# Reshaping a minibinder against a GNAT acetyltransferase

The starting design is a helical minibinder of 94 residues, aimed at a GNAT family N-acetyltransferase from Nitrobacteraceae. Structures and outcomes here are all computed, so experiments might disagree.

Target sequence: MNEHFQALPIDHQDAIAAYPLVFMHDASITTQQWLRFVRRRSRGSSLQTGLIAIRDRRGVIHALFSYRVDSDLRVRKRLSISDLIVAHLPGSRIDDAVSSVVADVSAQHGCQIVTIERPFATPSARRTGCPTAEALLRRNRRVN

Starting binder: DNIEEFLLIVELVLKYAKKNPDKAEPAIAVFKWILQLFFAETDDEDEIERVFKEIKKLIKKYFDSPGDKEIAKKFFKALDKVLDEWKRRRRRRR

The predicted pose of the binder on its target:
């Protein structure tokens, strides 16, 4: 069975469902801290930021990231990806889906450059096959 | 091969839960969630049954004392729930 991934902004229900992914990434993050973080992003003080969850057909969340769109002095738009968390299990196609979603968001905002600010880390648990920010950046460079 | 790496991840979650009893509930949530991810990727019933058996062994390995009985129950319940959901989904496709 092949995965069909869908990317949608995180709503309140998704925030609760996404917490295991956040906890696996950083066990020091409490549910309360995570829900506060999502609430701040959901209210949106700017149309140029967002928080995306990538779900399979059953609604199970495989990845999430936050983004913002910036313009440099040369009027070039940049998509800055932060808080990228990926559940990279053996045999998963999630990396391809993440790359595709980032490219889509970049195109939707007319961005010429994609950067990733914070690489994935697993201080409390070891994960096999988790991509680094550098690997994801290499896969998405041609959207720039 | 993918099964062996998956079982290593499961073992790390169980080991973490054993070492950190105050965080057992979120660790159980992670355990359930990674099983859901794996079962979403897998159609082979023989592989699922083999993985189920190995995970039961891992739960017993790390939660083998009388004081661990309630935590072990929660891990077994999460495992059973995910397997039942997987079986229901397959029956619908028949």
């Amino acid at each position: 069975m092949n995965e069909h991934f869908q990317a949608l902004p995180i709503d309140h229900q998704d925030a609760i469902a996404a917490y295991p992914l956040v906890f696996m990434h950083d066990a020091s993050i409490t549910t309360q801290q995570w829900l506060r973080f999502v609430r701040r992003r959901s209210r949106g003080s700017s149309l140029q930021t967002g928080l995306i969850a990538i779900r399979d057909r059953r609604g199970v969340i495989h990845a999430l990231f936050s983004y913002r769109v910036d313009s440099d002095l040369r009027v070039r738009k940049r998509l800055s990806i932060s808080d990228l968390i990926v559940a990279h299990l053996p045999g998963s196609r999630i990396d391809d889906a993440v790359s595709s979603v980032v490219a889509d968001v970049s195109a939707q905002h007319g961005c010429q450059i994609v950067t990733i600010e914070r690489p994935f880390a697993t201080p409390s648990a070891r994960r096999t096959g988790c991509p680094t920010a550098e690997a994801l950046l290499r896969r998405n460079r041609r959207v720039n | 091969d993918n099964i062996e790496e998956f079982l290593l991840i499961v073992e790390l979650v169980l080991k973490y839960a054993k070492k950190n009893p105050d965080k057992a509930e979120p660790a159980i949530a992670v355990f359930k969630w990674i099983l859901q991810l794996f079962f979403a990727e897998t159609d082979d019933e023989d592989e699922i049954e083999r993985v189920f058996k190995e995970i039961k062994k891992l739960i017993k390995k790390y939660f083998d004392s009388p004081g661990d009985k309630e935590i072990a129950k929660k891990f077994f319940k999460a495992l059973d729930k995910v397997l039942d959901e997987w079986k229901r989904r397959r029956r619908r496709r028949r």

The binder's second helix makes most of the contact. Its Trp33 lies against the target's Pro20, Leu21, Met24 and Ala87, and its Leu37 against the target's Val60, His62 and Leu89. The first helix reaches the target's Phe23 and Pro90.

Each step alters the running best and is compared with it. Replacements are always in the binder.

## Step 1: leucine in place of Ile34, isoleucine in place of Glu41

Q: Ile34 grazes the target's Met24 and Leu89, and Glu41 sits near the target's Glu3. What happens?

A: Predicted affinity is higher, and both replacements stay. Leu34 brushes the target's Leu136, and Ile41 the target's Pro90, Gly91 and Ser92. Removing repulsion between the glutamates may help.

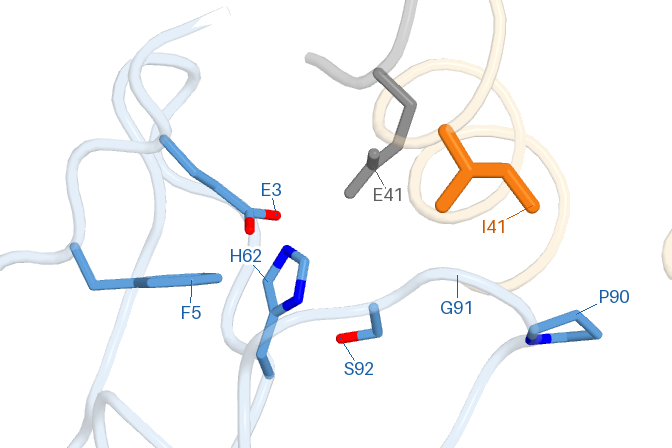
Isoleucine in place of Glu41 near the target's Glu3 and Pro90, with old side chains gray, new ones orange and target residues blue. Each close-up shows one of several predicted models, with close polar atoms joined by dashes; the description keeps to bonds found in a majority of the models.

## Step 2: alanine in place of Leu34, glutamine in place of Phe38, tyrosine in place of Arg93

Q: Leu34 and Phe38 lightly touch the target's Leu136 and Leu89, respectively, while Arg93 lies near the target's Arg57. How does this variant fare?

A: It ranks lower, with no reliable placement on the target. Losing hydrophobic bulk from the second helix may outweigh any relief of charge repulsion.

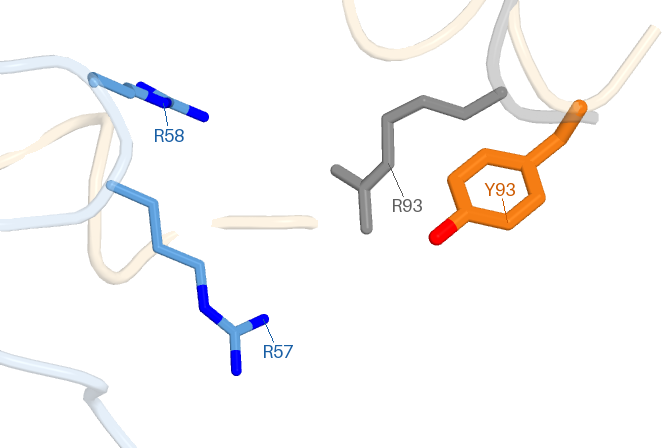
Tyrosine in place of Arg93, with the target's Arg57 and Arg58.

## Step 3: threonine in place of Tyr16, tryptophan in place of Lys23, valine in place of Leu37

Q: Tyr16 and Lys23 rest on the target's Phe23, Lys23 hydrogen-bonds to the target's Ala27 backbone, and Leu37 meets the target's Val60, His62 and Leu89. What is predicted?

A: A loss, and the binding position becomes uncertain. Every replacement disturbs an existing contact, so any could be responsible.

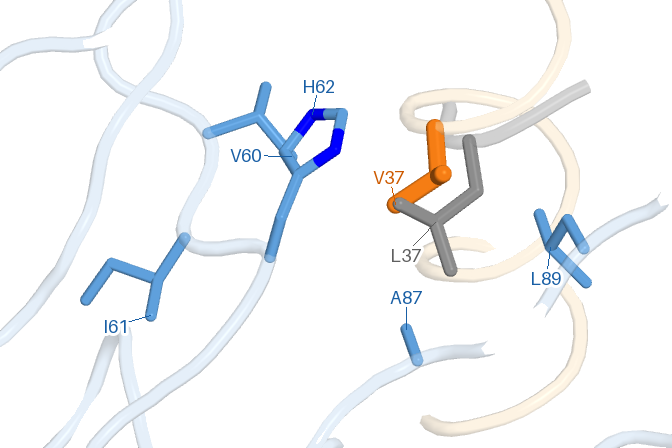
Valine in place of Leu37, beside the target's Val60, His62 and Leu89.

## Step 4: leucine in place of Glu5, valine in place of Leu37

Q: Glu5 leans on the target's Pro90, and Leu37 holds the same patch as before. What does this pairing do?

A: It is less likely to bind, by the model, and finds no convincing fit. Valine, shared with step 3, may be too short, though it is never tested alone.

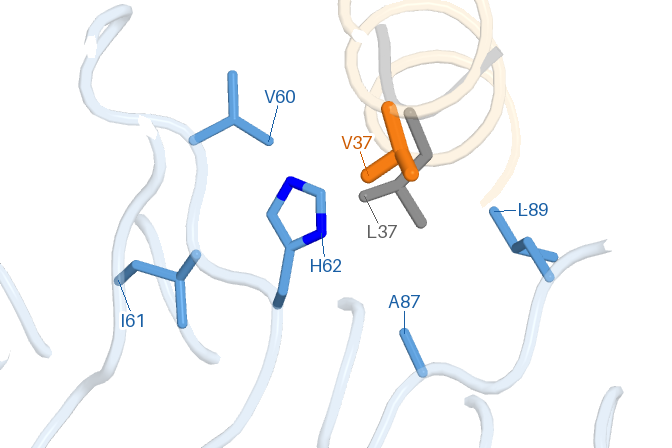
Valine in place of Leu37, with the target's Val60, His62 and Leu89.

## Step 5: glutamine in place of Tyr16, leucine in place of Pro26, glutamate in place of Arg93

Q: Tyr16 and Pro26 both contact the target's Phe23, and Arg93 neighbors the target's Arg57. How does the model respond?

A: Predicted affinity is lower, and the arrangement is unsettled. Losing the ring packing around the target's Phe23 is a plausible cause.

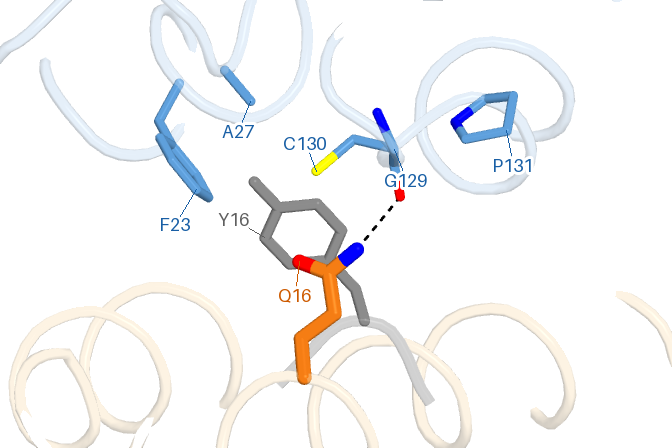
Glutamine in place of Tyr16, near the target's Phe23 and Cys130.

## Step 6: serine in place of Ala40, glutamate in place of Gly67

Q: Ala40 skims the target's Asp56, Arg58 and His62, while Gly67 has no lasting target contact. What follows?

A: A predicted gain, and both carry forward. Ser40 touches those residues and the target's Glu3 only lightly, so contacts explain little. A hydroxyl may suit this polar patch, and glutamate favors a helix more than glycine does.

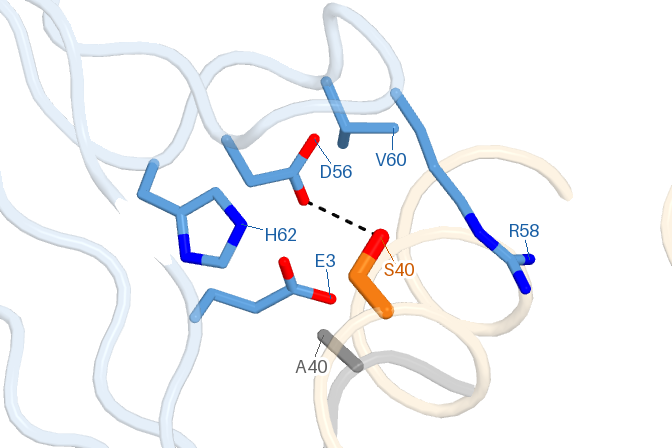
Serine in place of Ala40, near the target's Asp56, Arg58 and His62.

## Step 7: glutamate in place of Leu8, isoleucine in place of Phe39, serine in place of Thr42

Q: Of these, only Phe39 reaches the target, grazing its Arg58. Where does the variant rank?

A: Higher, making it the running best. Ile39 settles against the target's Arg58, and Ile41 against the target's Gly91 and Ser92. This closer fit may explain the predicted gain.

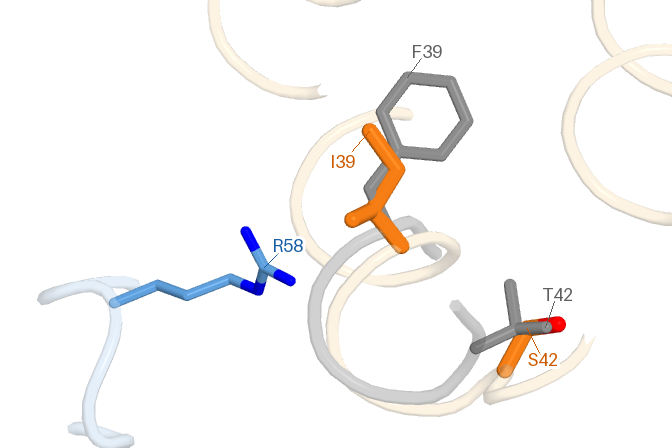
Isoleucine in place of Phe39 and serine in place of Thr42, with the target's Arg58.

## Step 8: arginine in place of Glu5, alanine in place of Ser40, methionine in place of Arg93

Q: Glu5 touches the target's Pro90, Ser40 now hydrogen-bonds to the target's Asp56, and Arg93 has no steady partner. What is the effect?

A: The replacements are predicted to destabilize the complex. Arg5 keeps its contact and Met93 gains none, so suspicion falls on Ala40, which lacks the bonding hydroxyl.

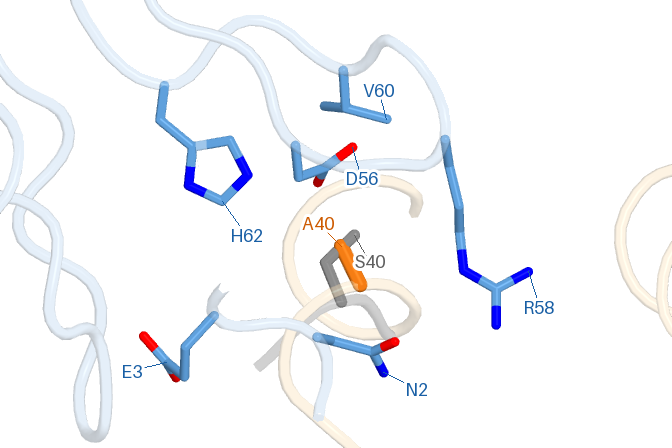
Alanine in place of Ser40, beside the target's Asp56 and Arg58.

## Step 9: arginine in place of Asn2, lysine in place of Arg89

Q: Asn2 rests on the target's Pro90, and Arg89 sits near the target's like-charged Arg58. What results?

A: Predicted affinity is about level, and the running best stands. Arg2 preserves the proline contact, while Lys89, still positive, only brushes the target's Arg58.

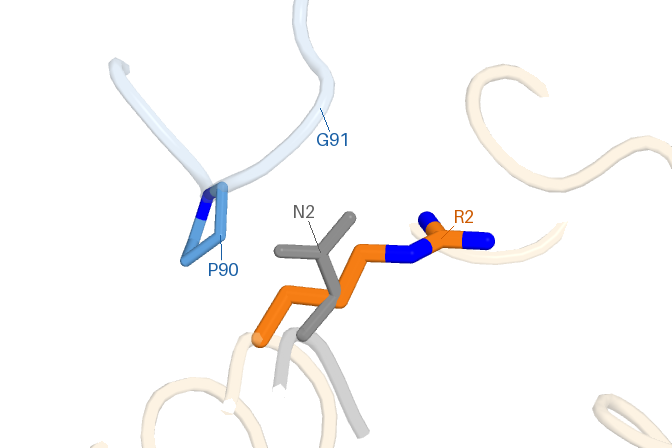
Arginine in place of Asn2, near the target's Pro90 and Gly91.

## Step 10: leucine in place of Ala29, arginine in place of Trp33, tyrosine in place of Ser40

Q: Ala29 grazes the target's Pro20, and Ser40 bonds to the target's Asp56. Trp33 covers its hydrophobic patch and hydrogen-bonds to the target's Ile61 backbone. How does this set do?

A: It ranks far lower, without a dependable binding position. Arginine probably suits the nonpolar patch poorly, and the other larger side chains may add crowding.

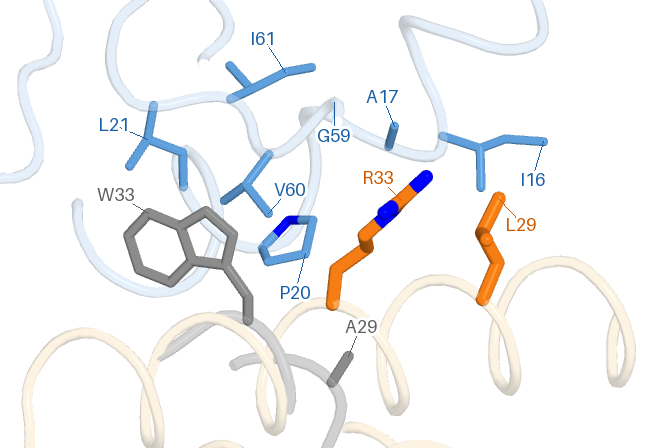
Arginine in place of Trp33 and leucine in place of Ala29, near the target's Pro20, Leu21 and Ile61.

## Step 11: phenylalanine in place of Leu34, leucine in place of Asp43

Q: Leu34 lightly contacts the target's Leu89, and Asp43 hydrogen-bonds to the target's Met1 backbone. What does the model say?

A: It predicts a large loss and cannot place the binder with confidence. The ring may not fit, or the missing hydrogen bond may matter.

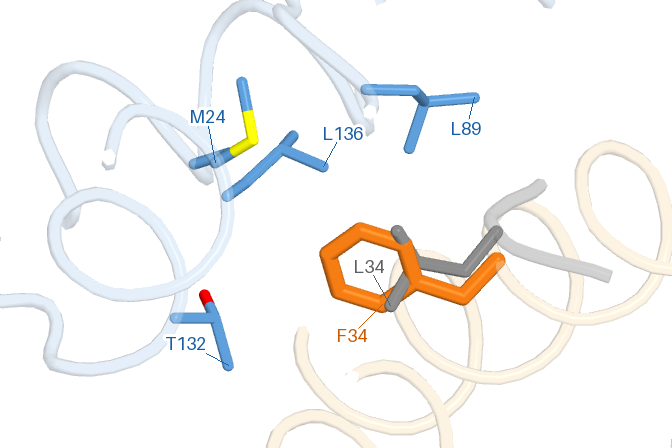
Phenylalanine in place of Leu34, near the target's Met24, Leu89 and Leu136.

## Step 12: glutamate in place of Arg89

Q: Arg89 still faces the target's Arg58. What does reversing its charge do?

A: It is predicted to stabilize the complex, and is kept. Glu89 forms a salt bridge with the target's Arg58, which also gains hydrogen bonds from the binder's Gln36 and Ser40. This lone replacement earns the credit, probably by turning repulsion into attraction.

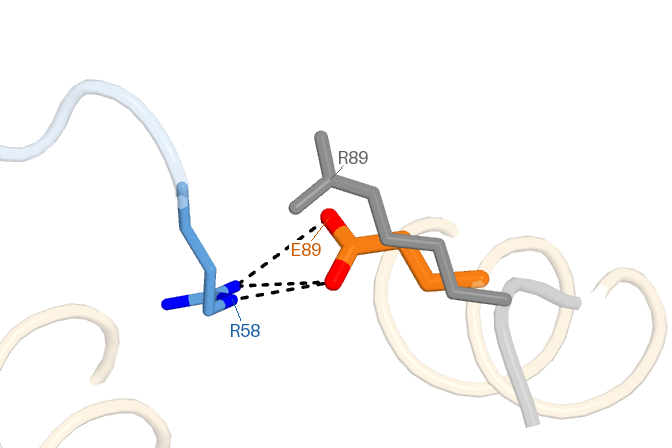
Glutamate in place of Arg89, with the target's Arg58.

## Step 13: phenylalanine in place of Tyr16, threonine in place of Ile71, phenylalanine in place of Trp86

Q: Tyr16 lies against the target's Phe23, Gly129 and Cys130, while the others make no regular target contact. How does the variant compare?

A: It ranks about the same and is not adopted. Phe16 retains only the contact with the target's Phe23, suggesting that the ring matters more than the hydroxyl.

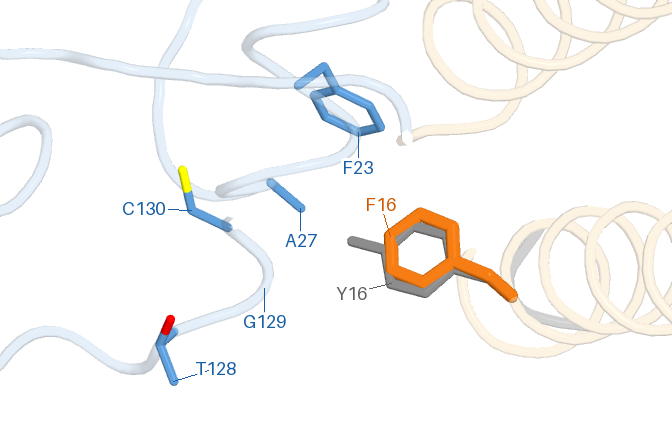
Phenylalanine in place of Tyr16, near the target's Phe23, Gly129 and Cys130.

## Step 14: tyrosine in place of Leu37, glutamine in place of Ser42

Q: Leu37 nestles among the target's Val60, His62 and Leu89, and Ser42 has no steady partner. What comes of enlarging them?

A: Predicted affinity is lower. Tyr37 loses the target's Val60, as does the binder's Gln36, whose side-chain bond to the target's Arg58 also goes. With valine's results, this suggests a site sized for leucine.

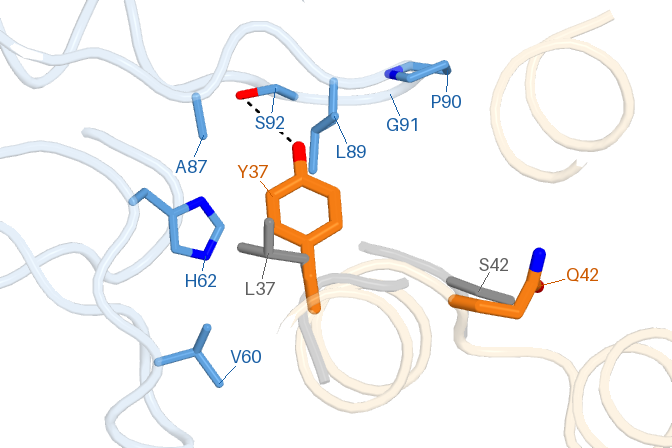
Tyrosine in place of Leu37 and glutamine in place of Ser42, with the target's Val60, His62 and Leu89.

## Step 15: valine in place of Leu12, valine in place of Ala29, glutamine in place of Ser40

Q: Leu12 and Ala29 skim the target's Leu136 and Pro20, respectively, and Ser40 bonds to the target's Asp56 and Arg58. What is the outcome?

A: The variant is far less likely to bind, by the model. Gln40 presses on the target's Asp56 and His62 without serine's hydrogen bonds, and the binder's Gln36 releases the target's Arg58. The longer side chain probably disrupts this network.

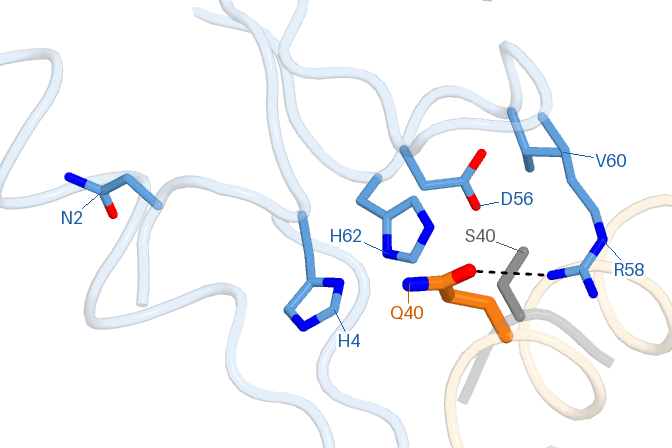
Glutamine in place of Ser40, near the target's Asp56, Arg58 and His62.

## Step 16: valine in place of Glu11, phenylalanine in place of Tyr16, alanine in place of Val30

Q: Glu11 has no lasting target contact, Tyr16 sits as in step 13, and Val30 meets the target's Pro20 and Phe23. What happens together?

A: The variant ranks higher, and all three stay. Phe16 contacts the target's Phe23 and Ala27, and Ala30 the target's Phe23 and Met24. The binder's Val13, Pro26 and Ala27 gain packing on the same target helix, so the smaller alanine may permit a closer approach.

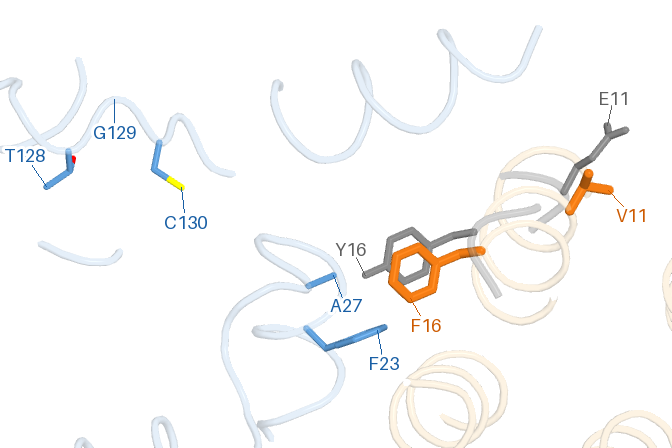
Phenylalanine in place of Tyr16 and valine in place of Glu11, with the target's Phe23 and Ala27.

## The resulting design

The overall best combines steps 1, 6, 7, 12 and 16. It ranks far higher than the start, with a confidently predicted interface.

Final binder: DNIEEFLEIVVLVLKFAKKNPDKAEPAIAAFKWLLQLFISISDDEDEIERVFKEIKKLIKKYFDSPEDKEIAKKFFKALDKVLDEWKRERRRRR

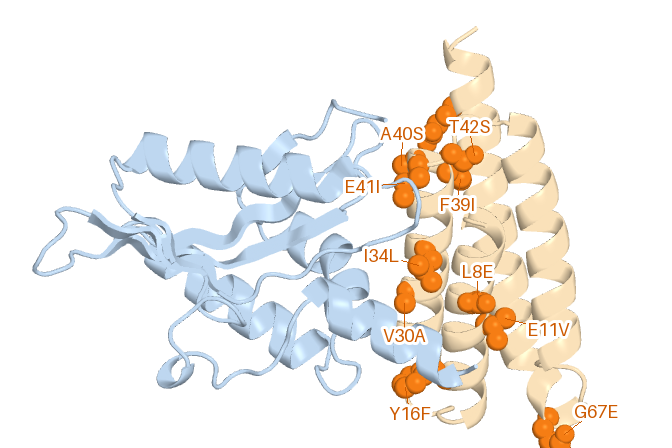
The whole final complex, with the target pale blue, the binder pale orange and side chains that differ from the start as orange spheres.

## What this target wants

The predictions favor a hydrophobic center: binder Trp33 on the target's Pro20, Leu21, Met24 and Ala87, and binder Leu37 on its Val60, His62 and Leu89. Around the target's Phe23, they favor an aromatic ring at binder position 16, proline at 26 and a small residue at 30.

Near the target's Asp56 and Arg58, the favored binder residues are Gln36 and a compact Ser40 for hydrogen bonds, Ile39 for packing and Glu89 for a salt bridge. Nonpolar Ile41 suits the target's loop from Leu89 to Ser92.

The predictions argue against like charges across the interface, arginine at binder position 33, resizing at 34 or 37, and bulk at 40. Most of these preferences are inferred from grouped replacements, and only Glu89 is tested alone.